Researcher: The target is Immunity protein 8 from Bradymonadales, possibly just one domain of it: MKAALINYHSPDVDDLDSWEPEQSDCFGFLLEVEIGISFEKGADVFQFMVCTPRWLEENYKKEKVVSLRGYIVVFRYDLYEIVSWIDNLIDKAAGDDWESIATWIGRYGLWEFTDHDTQPVLFPG

The starting design is a 78-residue minibinder: DDLGDVRRFLELMEQYKAYWRAMREAAERGEGDSFFADPARRADYERILEEYRAATHRYWALLASGRVLPSDAALVRQ

The two are predicted to dock like this:
Amino acid sequence: MKAALINYHSPDVDDLDSWEPEQSDCFGFLLEVEIGISFEKGADVFQFMVCTPRWLEENYKKEKVVSLRGYIVVFRYDLYEIVSWIDNLIDKAAGDDWESIATWIGRYGLWEFTDHDTQPVLFPG
Amino acid sequence: DDLGDVRRFLELMEQYKAYWRAMREAAERGEGDSFFADPARRADYERILEEYRAATHRYWALLASGRVLPSDAALVRQ
């Protein structure tokens, strides 16, 4: 059983494919990625926080220690590289069922928001 | 409080997911381009998206700081 990247979007960015941050080395945004099983209908949404070290320092300047589960830290903005990294991660996910695959992917992003309904929600498109 | 923020995030996530389902169903009927033609629906979605965005960022910050653990979200769901 193989997982596949279906689509992606951001609640923070209206049209992610046409967007760039004002500073390529200082940004942070939520990336929601639709991941499903190859050749099957449906996808679950996984969340990642994509950010730079400067954004982490600014965003968490009042904290002494942070623990960053689900973060993808980049040094300069490159959406193609970010999506490629996630696609490679998904390509390495394999298992006997969706729950095993999603748990593997969930080591790198947040999946805990796909509740008791295992049918993924697909974006129109 | 921190668990209240988690509860708010989970509630908004469900409302946001409900819009995803409705948008998907409209697209399946060929009505995706008209889904937001109703200004009231557009206004409601924009409000939910704004609140979801803020609540999600807050939740991620609570997790990062260690003030909330993933197990706390599971408890709030009960």

How does it sit on the target?

Modeller: Every structure and binding outcome here is a computed prediction, with no assay behind it. The binder's third helix makes most of the contact. Its L49, Y52, R53 and H57 gather around the target's P11–D12 loop, T56 meets target L30, and W60 lies in a largely hydrophobic patch. Binder A64 forms a backbone-to-backbone hydrogen bond with target S67. From the first helix, Y16 and W20 reach target H9.

Researcher: Should T56V be avoided?

Modeller: No, it boosts predicted binding and becomes the incumbent, the design that further substitutions build on. Both side chains rest against L30 on a target strand. Valine replaces a hydroxyl with a methyl, which probably suits that leucine better. The pose also shifts, and binder K17 gains a salt bridge to target E112.

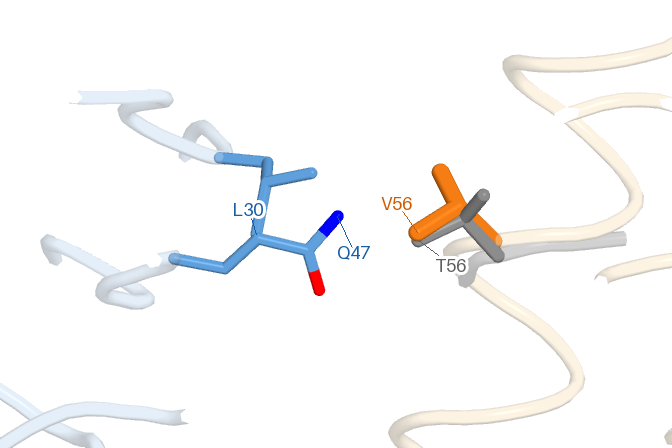
T56V near target L30 and Q47, with the old side chain gray, the new one orange and target residues blue. Throughout, dashed lines are the polar contacts of just the one model drawn; some don't hold up in repeat predictions, and the text doesn't count them.

Researcher: Would F9Y, in the first helix, disrupt binding?

Modeller: No, it enhances modelled binding and is carried forward. Phenylalanine only grazes target Q47, whereas tyrosine hydrogen-bonds to it. The added hydroxyl plausibly explains the gain, which comes despite binder R53 losing its salt bridge to target D12.

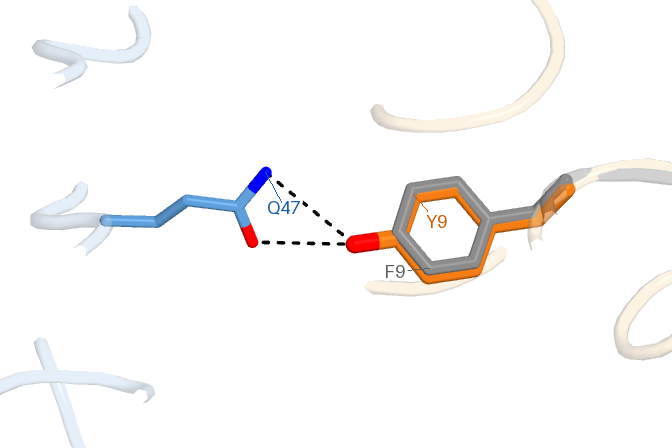
F9Y with target Q47.

Researcher: I only have budget for variants that improve binding. Does R53F qualify?

Modeller: It doesn't; predicted binding falls sharply, so the incumbent stays. Arginine hydrogen-bonds to the backbone of target P11. Phenylalanine lies against target P11, L30 and E32 but cannot donate that bond. The pose shifts, and binder Y9 and K17 lose their polar links, which probably adds to the cost.

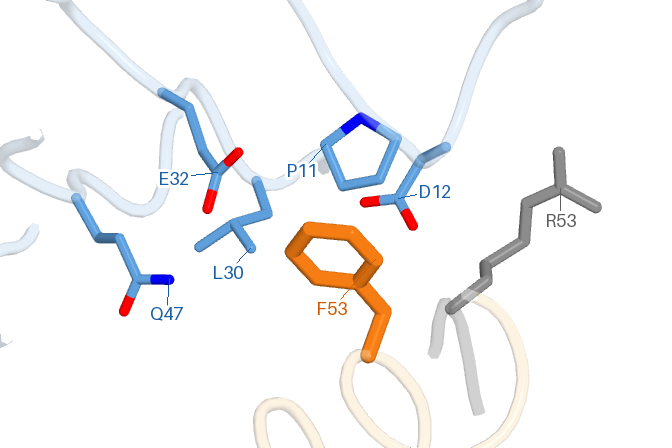
R53F among target P11, D12, L30, E32 and Q47.

Researcher: Give me a call on A61K: keep, cut, or indifferent?

Modeller: Indifferent; computed binding is flat, and alanine stays. On the third helix, the longer lysine turns a glancing contact with target Y60 into a fuller one, to no evident benefit.

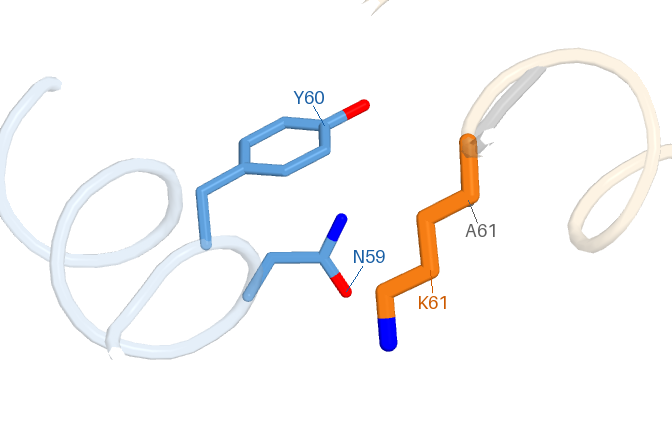
A61K beside target N59 and Y60.

Researcher: Classify R24Q as affinity-enhancing, affinity-reducing, or neutral.

Modeller: Neutral in the prediction, so it is not adopted. This first-helix arginine forms a salt bridge with target E34, while glutamine merely brushes target N7 and E34. The bridge may be dispensable, or new contacts elsewhere may offset its loss.

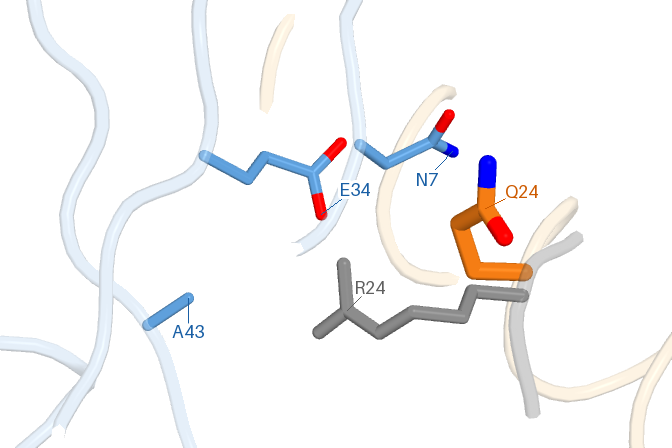
R24Q with target N7, E34 and A43.

Researcher: Should Y52N be avoided?

Modeller: Yes, expected binding drops steeply, and tyrosine stays. Its ring lies against target P11 and E32, and it hydrogen-bonds to target E32 and Q47. Asparagine, apparently too short to span that gap, holds no stable contact. The pose moves, and binder Y16, R24 and L49 lose contacts too.

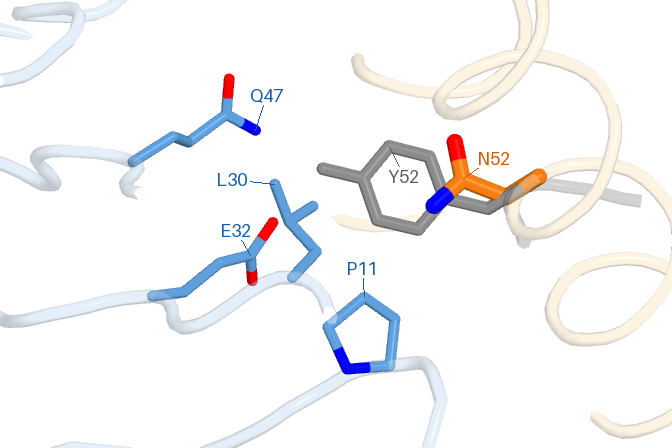
Y52N among target P11, L30, E32 and Q47.

Researcher: Would K17V together with L63F disrupt binding?

Modeller: No, modelled binding looks undisturbed, and the incumbent stands. Binder position 17 trades its salt bridge with target E112 for nonpolar contact with target V45. On the third helix, phenylalanine leans on target R69, where leucine only skimmed S67 and L110. Binder R21 picks up a bridge to target E112, possibly compensating.

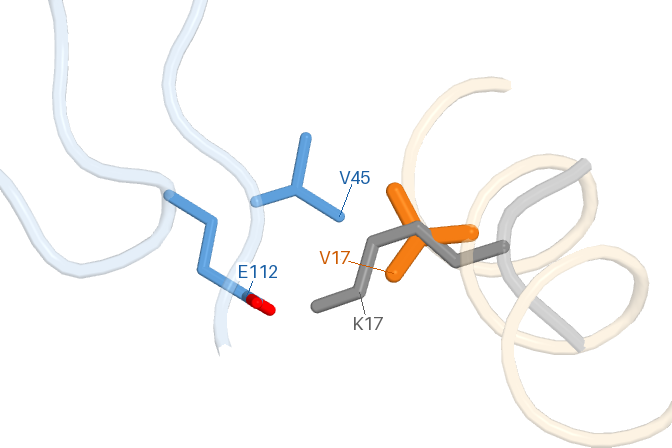
K17V with target V45 and E112.

Researcher: Does W20R with L69T earn a place in my budget?

Modeller: It does; predicted binding goes up, and both join the incumbent. Like tryptophan, arginine lies against target H9, but it adds a hydrogen bond there. Binder position 69, in a loop, has no lasting target contact either way. The new bond is a plausible cause, though this step isolates neither substitution.

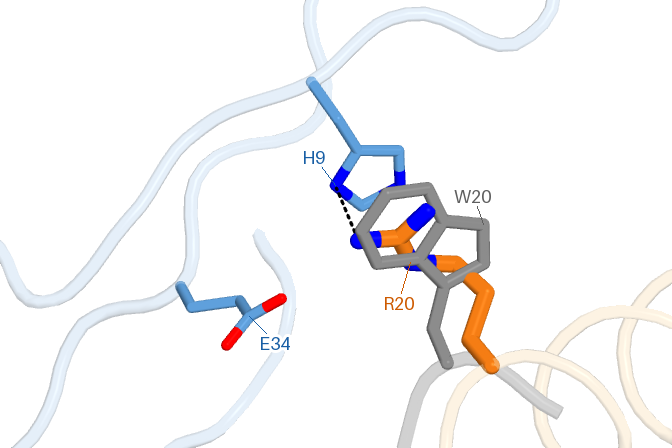
W20R beside target H9 and E34.

Researcher: Keep, cut, or indifferent on S65L?

Modeller: Indifferent; computed binding is level, so serine remains. Leucine, late in the third helix, makes fuller contact with target E63, but a nonpolar group offers a carboxylate little. Binder A64 also loses its contact with target V66.

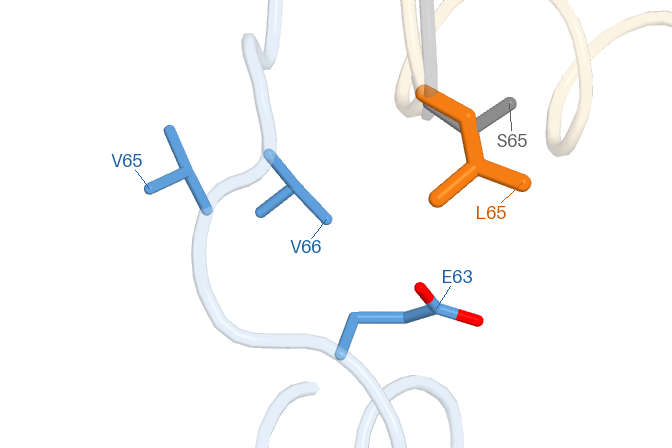
S65L near target E63, V65 and V66.

Researcher: How would you classify A37D for affinity?

Modeller: As predicted to be neutral, and it is not retained. Neither residue at this binder loop position engages the target consistently, so the new charge presumably has nothing there to act on.

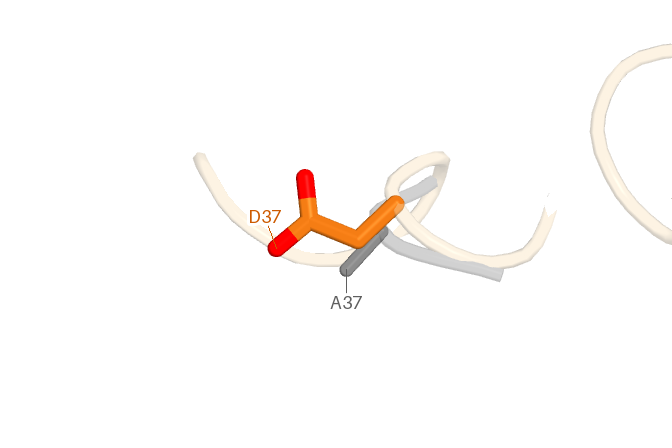
A37D, with no target residue near enough to draw.

Researcher: Should A64H be avoided?

Modeller: Yes, predicted binding drops, so alanine stays. It nestles against target Y60 and V66 while its backbone bonds to that of target S67. Histidine instead contacts target S67, L68 and Y71 and bonds to the backbone of target R69. Losing the original backbone pairing may be the cost, along with the hydrogen bond from binder R20 to target H9.

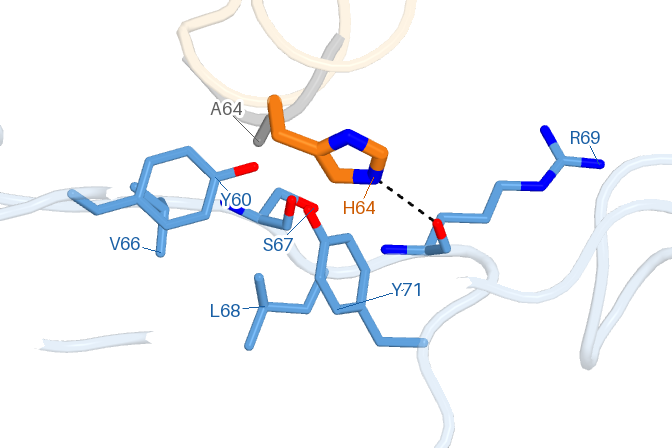
A64H among target Y60, V66, S67, L68, R69 and Y71.

Researcher: Would A61V disrupt binding?

Modeller: No, binding looks undisturbed in the prediction, and the incumbent holds. Valine meets target Y60 more fully than alanine, as lysine did, suggesting that extra contact here is worth little.

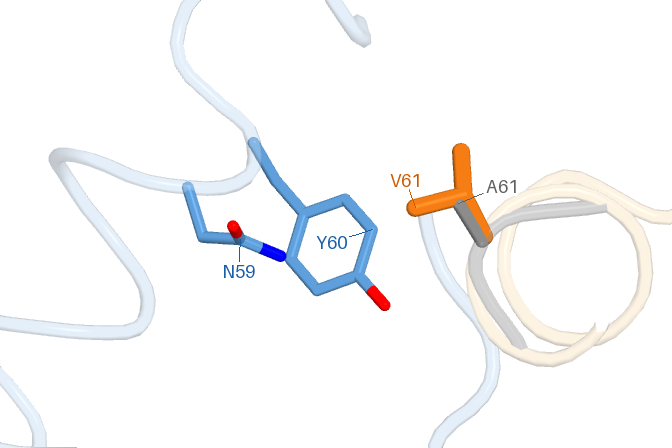
A61V beside target N59 and Y60.

Researcher: With my budget limited to improvements, does S65A qualify?

Modeller: It doesn't; expected binding is flat, and serine is kept. Both residues only graze target E63, so the hydroxyl seems to contribute little.

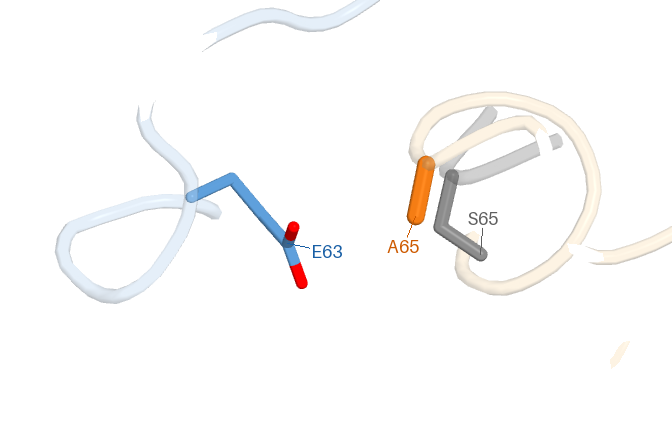
S65A with target E63.

Researcher: What is your call on A64R plus A74V?

Modeller: Indifferent; modelled binding is about the same, and neither is adopted. Arginine preserves alanine's contacts, including the backbone bond to target S67, and adds a hydrogen bond to target Y60 and a salt bridge to target E63. In the fourth helix, valine reaches target D115, where alanine had no stable partner. The contacts don't explain why these additions bring no gain.

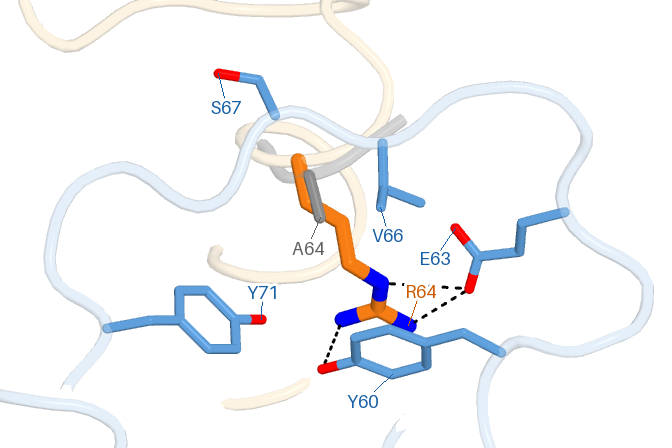
A64R among target Y60, E63, V66, S67 and Y71.

Researcher: Is R77A affinity-enhancing, affinity-reducing, or neutral?

Modeller: Neutral, as computed, so the incumbent is unchanged. Alanine gives up this fourth-helix arginine's hydrogen bond to the backbone of target E112 and replaces it with nothing, implying that the bond matters little.

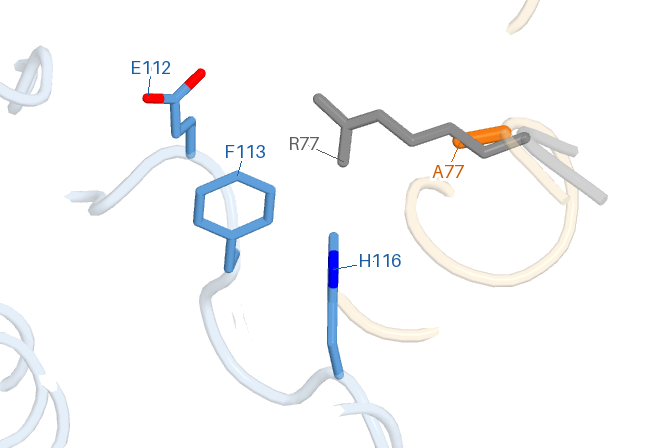
R77A near target E112, F113 and H116.

Researcher: Should K17I with R53H be avoided?

Modeller: Yes, predicted binding drops, and both are discarded. Isoleucine swaps the salt bridge with target E112 for contact with target V45. Histidine still touches target P11 and hydrogen-bonds to target D12, but loses the bond to the P11 backbone. Phenylalanine lost that bond too, which makes binder position 53 the likelier cause, though this step cannot separate the two.

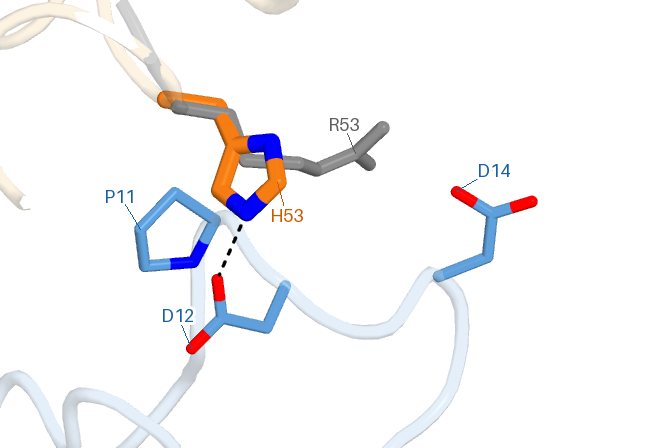
R53H with target P11, D12 and D14.

Researcher: Which design is best overall?

Modeller: The one carrying F9Y, W20R, T56V and L69T. It is predicted to bind far better than the start, with a confidently modelled interface: DDLGDVRRYLELMEQYKAYRRAMREAAERGEGDSFFADPARRADYERILEEYRAAVHRYWALLASGRVTPSDAALVRQ

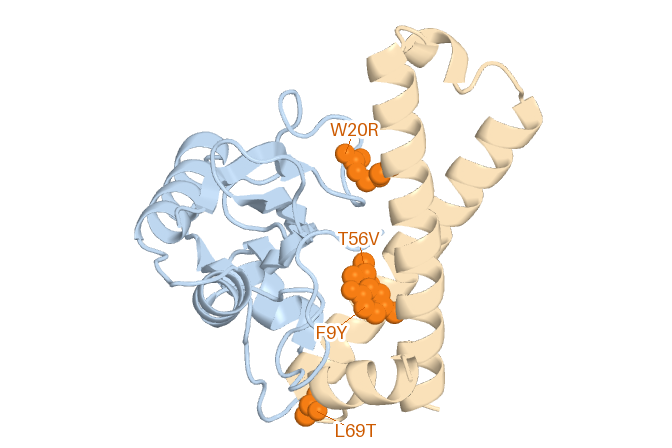
The final complex, with the target pale blue, the binder pale orange and side chains that differ from the start as orange spheres.

Researcher: What does this target want from a binder?

Modeller: The predictions favor a third helix that combines nonpolar contact with well-placed hydrogen bonds. That means tyrosine at 52 reaching target P11, E32 and Q47, arginine at 53 bonding to the target's P11 backbone, and valine at 56 against target L30. Binder W60 covers the patch around target F48, M49, Y71 and L110, and binder H57 bonds to target D12, though neither is varied here. On the first helix, the favored design has tyrosine at 9 for target Q47 and arginine at 20 for target H9, the latter seen only alongside L69T.

The predictions argue against shortening binder Y52 to asparagine, putting an aromatic ring at 53, or placing histidine at 64, where alanine and arginine both preserve the backbone pairing with target S67. Extra bulk at binder positions 61 and 65 is tolerated but brings no expected gain in binding.